Nanobody variants against thiamine biosynthesis protein S

The target was thiamine biosynthesis protein S from Chattonellales, or possibly one domain of it: MRAKKLLSKTITVTLNGETYSIKSFKKISLYHFIVFLGYQFSLIAIEYNNTIITESSSKTLWLKNNSQIEIVTIVGGG

The starting binder was this nanobody: QVQLVESGGGMVQPGGSLRLSCAASGFSINGYLMSWVRRAPGKGPEWVSYIISRIGITDYADSVKGRFTISRDNAKNTLYLQMNSLKPEDTALYYCARDDFVVINPEPPIWGQGTQVTVSS

Residues are numbered sequentially along each chain, without an antibody scheme. Nothing here was measured: the structures were models, and each verdict on binding was a prediction drawn from the modeled interface.

The site centered on a target strand, E18 to S24, the loop carrying F25, K26 and I28, and a helical stretch from H32 to L37. The nanobody's CDR3 ran along the strand, making backbone hydrogen bonds, while its CDR2 lay against the helix. Binder residues L33, S35, W47 and Y50 surrounded target F25. Each variant was built on the baseline, the best design so far, beginning with the starting sequence.

1. L33P + I104R changed a CDR1 leucine that rested against target F25 and a CDR3 isoleucine that lay on target E18 and Y20. Predicted affinity decreased sharply, and no reliable binding pose emerged. Proline may have distorted the backbone, and arginine may have fitted poorly where a compact nonpolar group had been, but the two effects could not be separated.

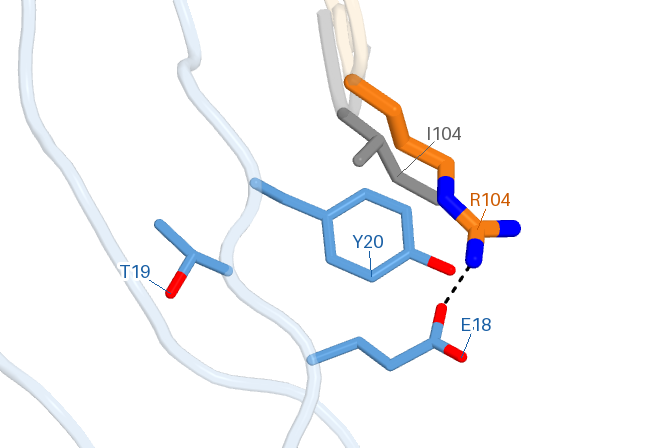
I104R is shown with the old side chain in gray, the new one in orange, and target E18, T19 and Y20 in blue. These views use one predicted model apiece and draw its polar contacts as dashes; the discussion ignores those that don't recur across predictions.

2. V102L + I104N altered two CDR3 residues. V102 had nestled among target Y20, I22, F33, F36 and L37, with I104 nearby on target E18 and Y20. The pair was predicted to be very damaging, and the binder could not be placed with confidence. Leucine may have overfilled the valine's pocket, or asparagine may have given up useful nonpolar contact.

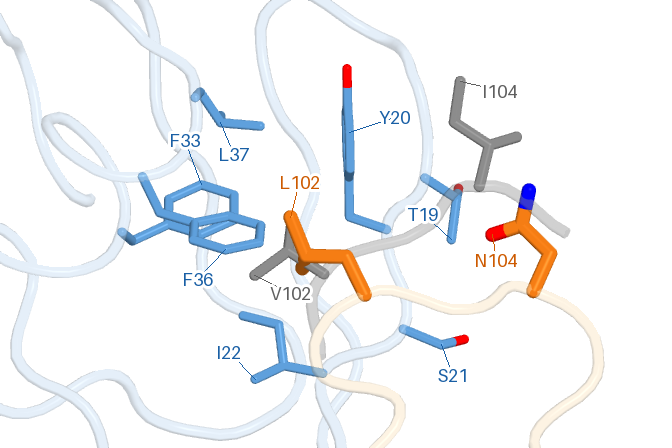
V102L + I104N appear with target Y20, I22, F33, F36 and L37.

3. Y50V + F101N replaced two aromatic residues: Y50 in CDR2, which touched target F25, and F101 in CDR3, which contacted target I22, I28 and F36 and shared a backbone hydrogen bond with target K23. A large decrease in predicted affinity followed, with no dependable pose. Either smaller side chain could plausibly have left hydrophobic surface uncovered.

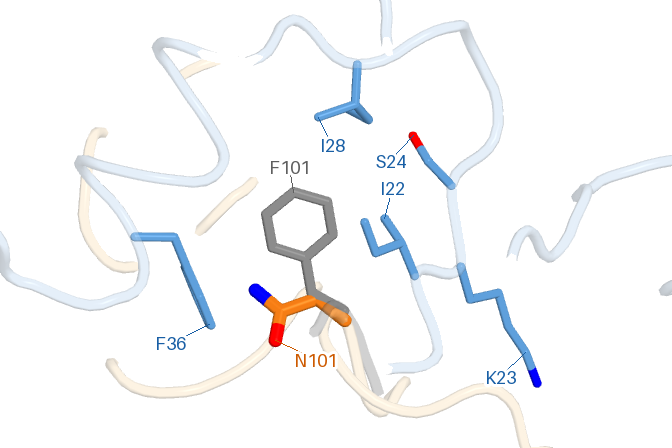
F101N is overlaid on the baseline pose near target I22, K23, I28 and F36.

4. Y50T + D100K changed the tyrosine beside target F25 and a CDR3 aspartate that only grazed target K23. This was predicted to hurt badly, and the binding geometry was uncertain. Threonine may have been too short to cover F25, while the added positive charge may have been unwelcome near K23.

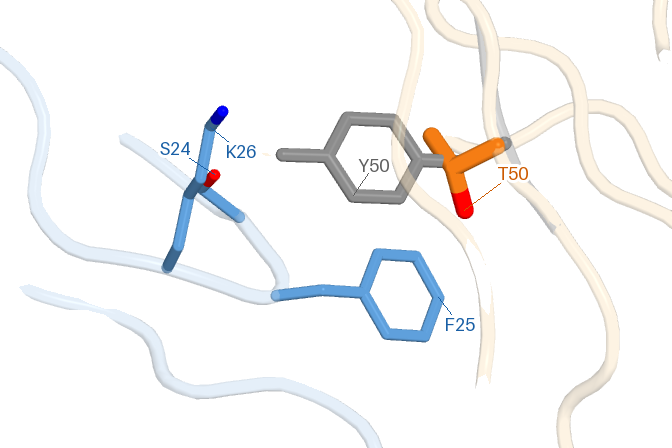
Y50T is overlaid on the baseline pose beside target S24, F25 and K26.

5. D100K + I104V repeated that charge reversal near target K23 and shortened the isoleucine on target E18 and Y20. Predicted affinity decreased. K100 still only brushed K23, and V104 kept Y20 but lost E18. Elsewhere, binder V102 lost target I22 and binder P106 lost target S21, although binder V103 gained packing on S21 and framework P45 reached target K5 and L7. Looser CDR3 packing may have outweighed those gains.

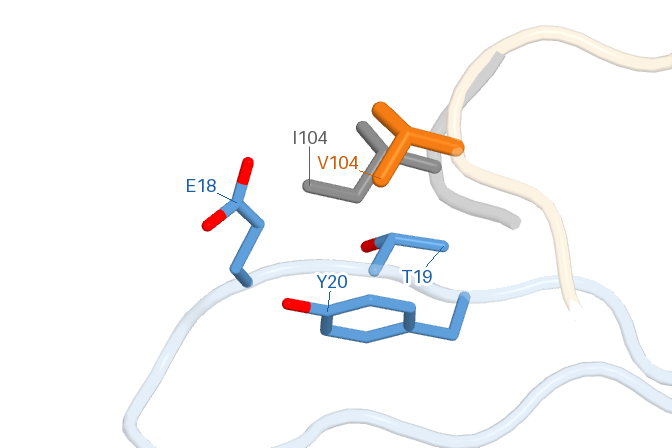
I104V is shown against target E18, T19 and Y20.

6. G31L + Y50F + F101T involved all three CDRs. G31 had skimmed target F36, Y50 had met target F25, and F101 had sat among target I22, I28 and F36. The variant was predicted to be strongly damaging and gave no trustworthy pose. Losing the F101 ring was a plausible cause, though the other mutations could have contributed.

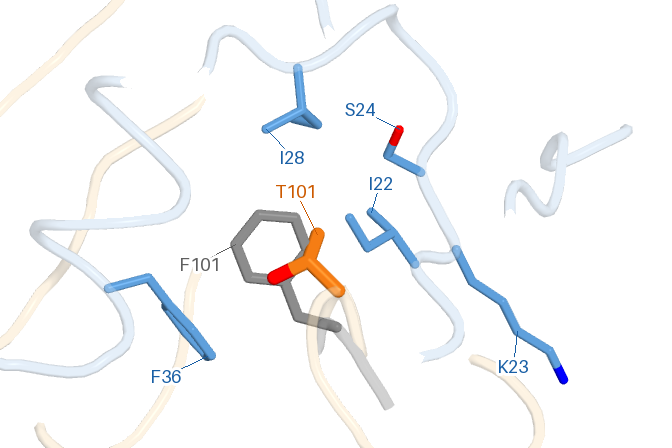
F101T appears among target I22, K23, I28 and F36.

7. R54F + V103T + P106Y replaced a CDR2 arginine that leaned on target F36 and hydrogen-bonded to its backbone, along with two CDR3 residues at target S21. V103 had bonded to that serine backbone to backbone, and P106 had rested against it. Predicted affinity decreased steeply, leaving the pose unresolved. Phenylalanine offered no side-chain hydrogen bond donor, and tyrosine may have crowded the strand.

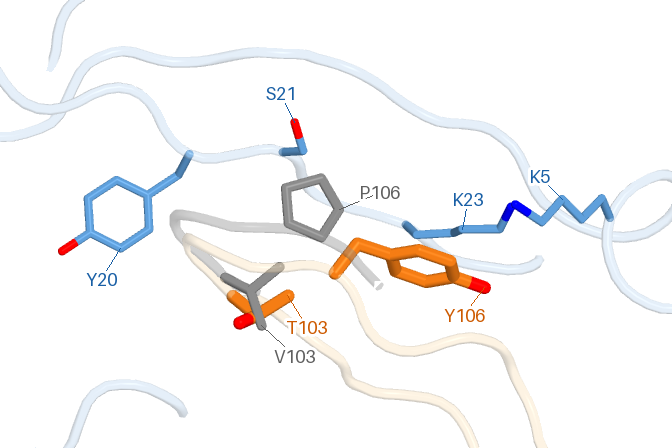
V103T + P106Y are shown with target K5, Y20, S21 and K23.

8. Y50W + D100T enlarged the ring next to target F25 and removed the negative charge at the fringe of target K23. The pair was predicted to hurt, though less severely than the earlier variants involving Y50. Without a reliable pose, the contacts offered no explanation.

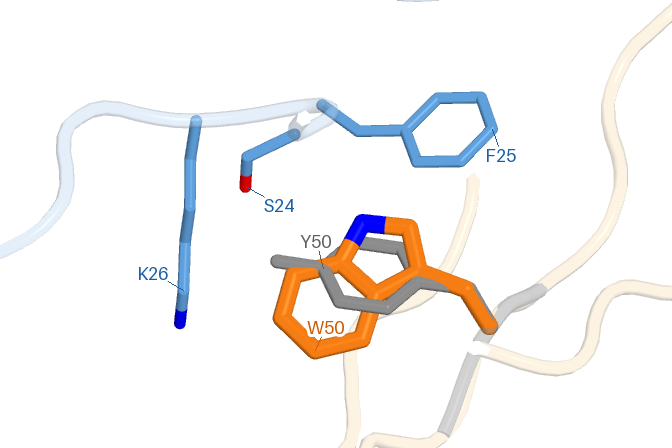
Y50W is overlaid on the baseline pose near target S24, F25 and K26.

9. L33E was a single mutation of the CDR1 leucine against target F25. On its own it was predicted to be very damaging, and the model found no convincing placement. Burying a carboxylate against a phenyl ring is costly, so this position probably needed a nonpolar side chain. That reading also fitted the variant containing L33P, where the leucine's reach was lost.

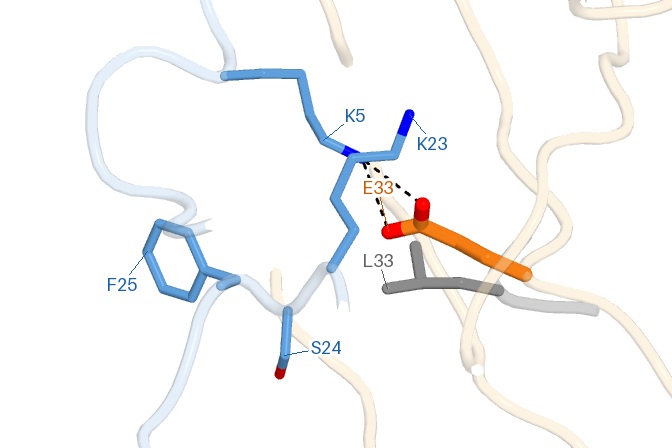
L33E appears with target K5, K23, S24 and F25.

10. G31A added a methyl group to the CDR1 glycine that lay at the very edge of target F36. It was predicted to be tolerated, with essentially unchanged affinity, and was not carried forward. Alanine made the same marginal contact, presumably too slight to matter.

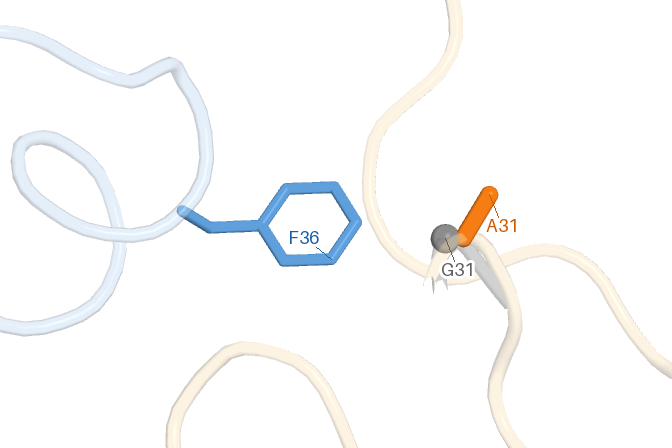
G31A is shown beside target F36.

11. I55P + D59G + V103N changed two CDR2 residues and one in CDR3. I55 had covered target H32, V35 and F36, D59 had just reached target K26, and V103 had paired with the backbone of target S21. Predicted affinity decreased greatly, and no pose was credible. Proline and glycine may have reshaped CDR2 and disrupted its hold on the helix, although neither was tested alone.

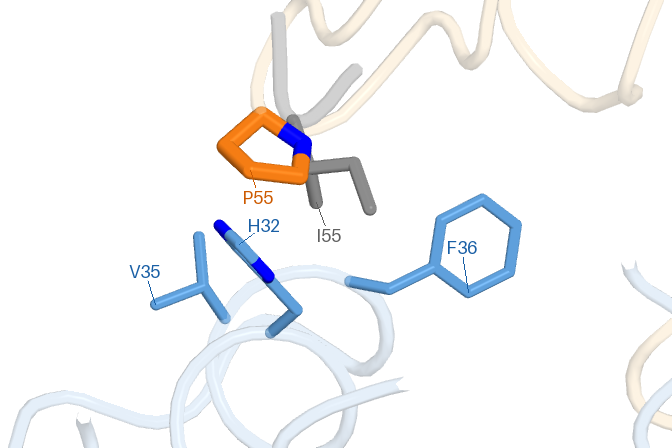
I55P is overlaid on the baseline pose against target H32, V35 and F36.

12. P109Y replaced a CDR3 proline that had no consistent contact with the target. The mutation was predicted to hurt. Tyrosine found no lasting partner either, while binder W47 lost its packing on target F25 and binder P106 lost target S21. The proline may therefore have served indirectly, by holding the loop in shape.

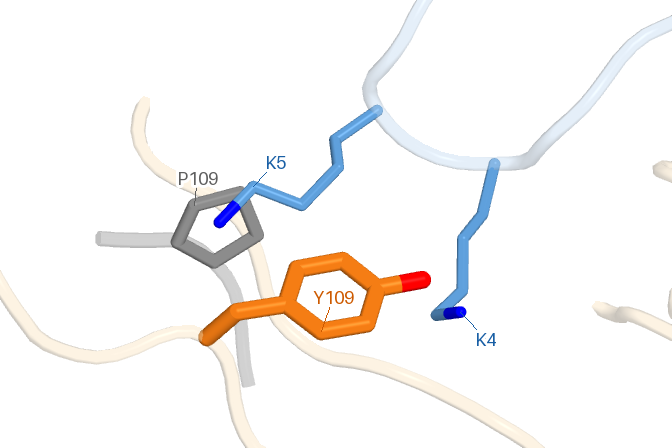
P109Y appears with target K4 and K5.

13. Y50M + V103S changed the tyrosine on target F25 and the valine whose backbone bonded to target S21. Predicted affinity increased, and this variant became the baseline. M50 touched both F25 and K26 of the target, S103 preserved the backbone bond, and binder L33 gained contact with target S24. Flexible methionine may have followed the target loop more closely, while the backbone bond apparently did not require valine.

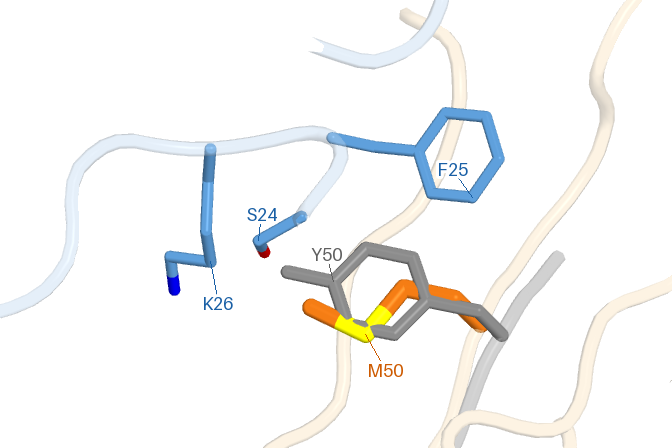
Y50M is shown beside target S24, F25 and K26.

14. I52V + R54K + D99Q altered two CDR2 residues lying on target F36, with R54 also bonded to its backbone, and a CDR3 aspartate that formed a salt bridge with target K23. The combination was predicted to be advantageous, and all three mutations joined the baseline. V52 and K54 maintained the F36 interactions, while Q99 exchanged the salt bridge for a hydrogen bond to target S8. Binder L33 lost target S24, and binder F101 lost target I22. A neutral amide may have been easier to bury than a charge, but no single mutation could be credited.

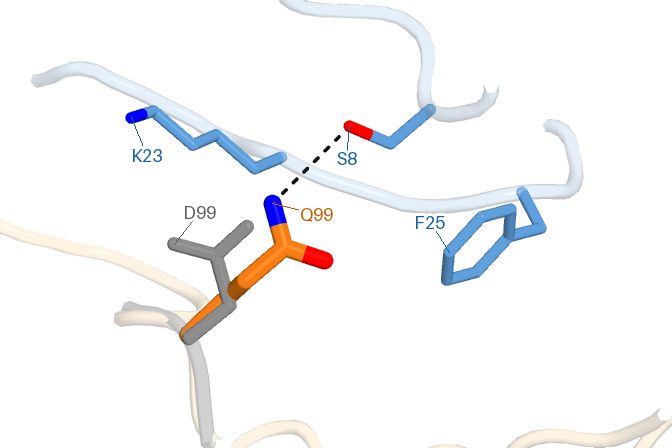
D99Q appears with target S8, K23 and F25.

15. M50F + F101L + S103D replaced the methionine on target F25 and K26, the phenylalanine on target I28 and F36, and the serine paired with target S21. Predicted affinity decreased sharply, with no secure pose. As in both earlier variants lacking the F101 ring, lost aromatic packing was a likely factor, though a rigid ring at binder position 50 or a charge at 103 could also have mattered.

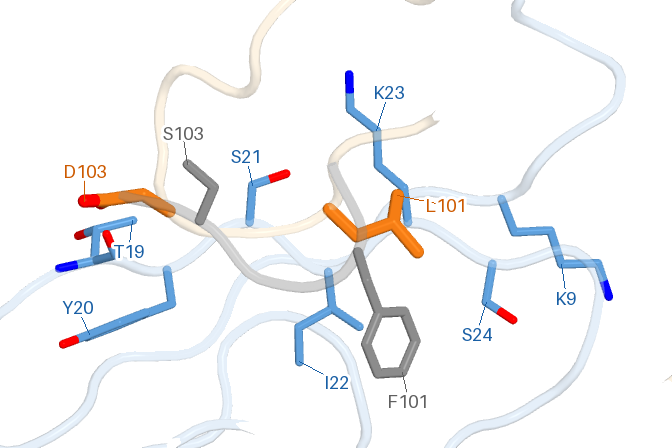
F101L + S103D are overlaid on the baseline pose along target T19 to S24.

16. M50Y restored the original tyrosine where methionine had touched target F25 and K26. This was predicted to be damaging. Y50 contacted only F25. Target K26 instead met binder W47, formed a salt bridge with binder D59 and lay near the like charge of binder K65. The reversal isolated a predicted preference for methionine, perhaps reflecting its more adaptable shape.

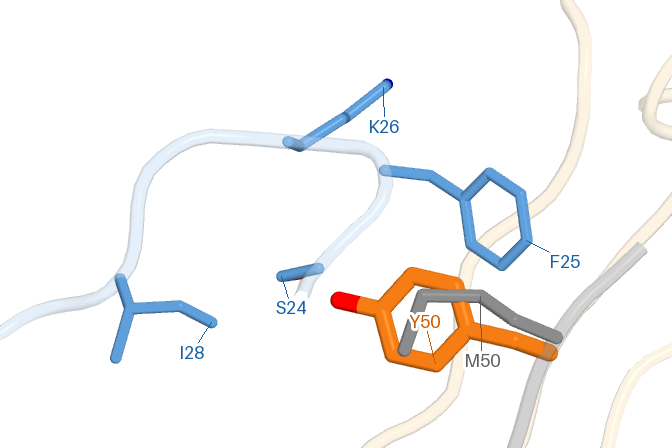
M50Y is shown with target S24, F25, K26 and I28.

17. M50Y + I57L + I104P combined the same reversal near target F25 with mutations of I57, which lay on target H32, and I104, which lay on target E18 and Y20. The variant was predicted to hurt severely and could not be positioned reliably. The loss exceeded that of M50Y alone, possibly because proline disturbed the CDR3 backbone next to its pairing with the target strand.

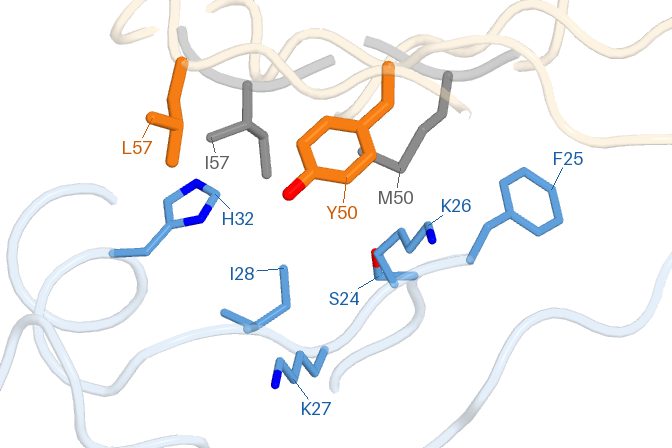
M50Y + I57L appear with target F25, K26, I28 and H32.

18. I57L alone moved the branch point of the CDR2 side chain against target H32. It was predicted to help and was kept, which pointed toward I104P as the added liability in the preceding variant. L57 made only glancing contact with target I28 and H32, while target K26 settled against binder W47 and came near the positive charge of binder K65. These contacts did not clearly explain the gain.

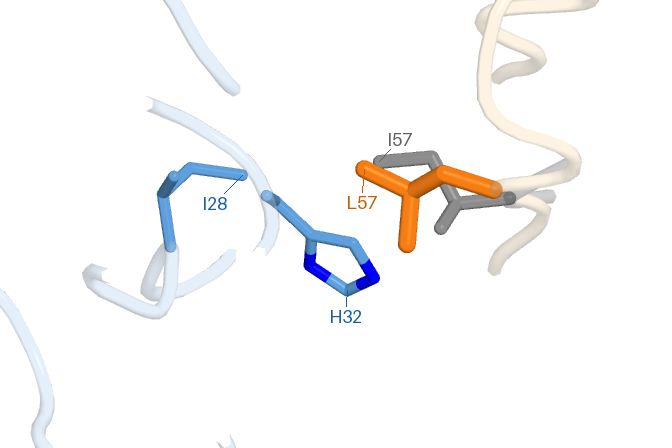
I57L is shown beside target I28 and H32.

The best design overall carried Y50M + I52V + R54K + I57L + D99Q + V103S. Its interface was modeled with confidence, and its predicted affinity was far above that of the start. Its sequence was: QVQLVESGGGMVQPGGSLRLSCAASGFSINGYLMSWVRRAPGKGPEWVSMIVSKIGLTDYADSVKGRFTISRDNAKNTLYLQMNSLKPEDTALYYCARQDFVSINPEPPIWGQGTQVTVSS

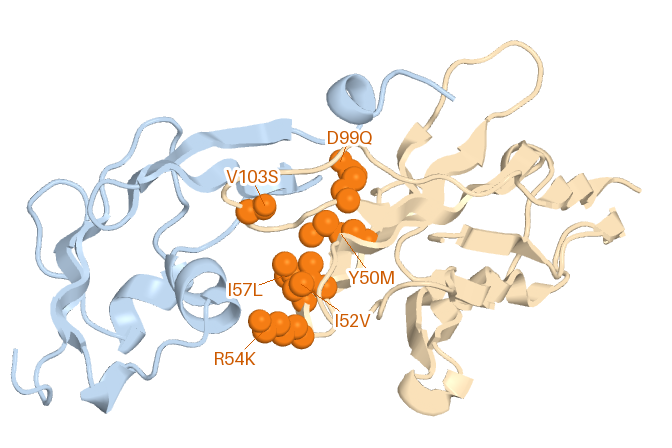
The whole final complex is shown with the target in pale blue, the binder in pale orange, and side chains that differ from the start as orange spheres.

Taken together, the predictions favored a binder that paired with the target strand and covered the hydrophobic surfaces beside it. In CDR3, that meant an aromatic F101 against target I28 and F36, a compact V102 between strand and helix, and a nonpolar I104 on target E18 and Y20, although the evidence came from combined mutations. Binder positions 101 and 103 supplied backbone bonds to target K23 and S21. Serine was accepted at 103, and a neutral hydrogen-bonding glutamine at 99.

Around target F25, the predictions favored binder L33 and a flexible, nonpolar M50, alongside S35 and W47. At the helix, the preferred binder had aliphatic residues at 52 and 55, leucine at 57, and a long hydrogen bond donor at 54. The clearest things to avoid were glutamate at 33, a return to tyrosine at 50, and tyrosine in place of P109. Variants that removed the F101 ring, placed short or aromatic substitutes at 50, or introduced proline at 33, 55 or 104 also had lower predicted affinity.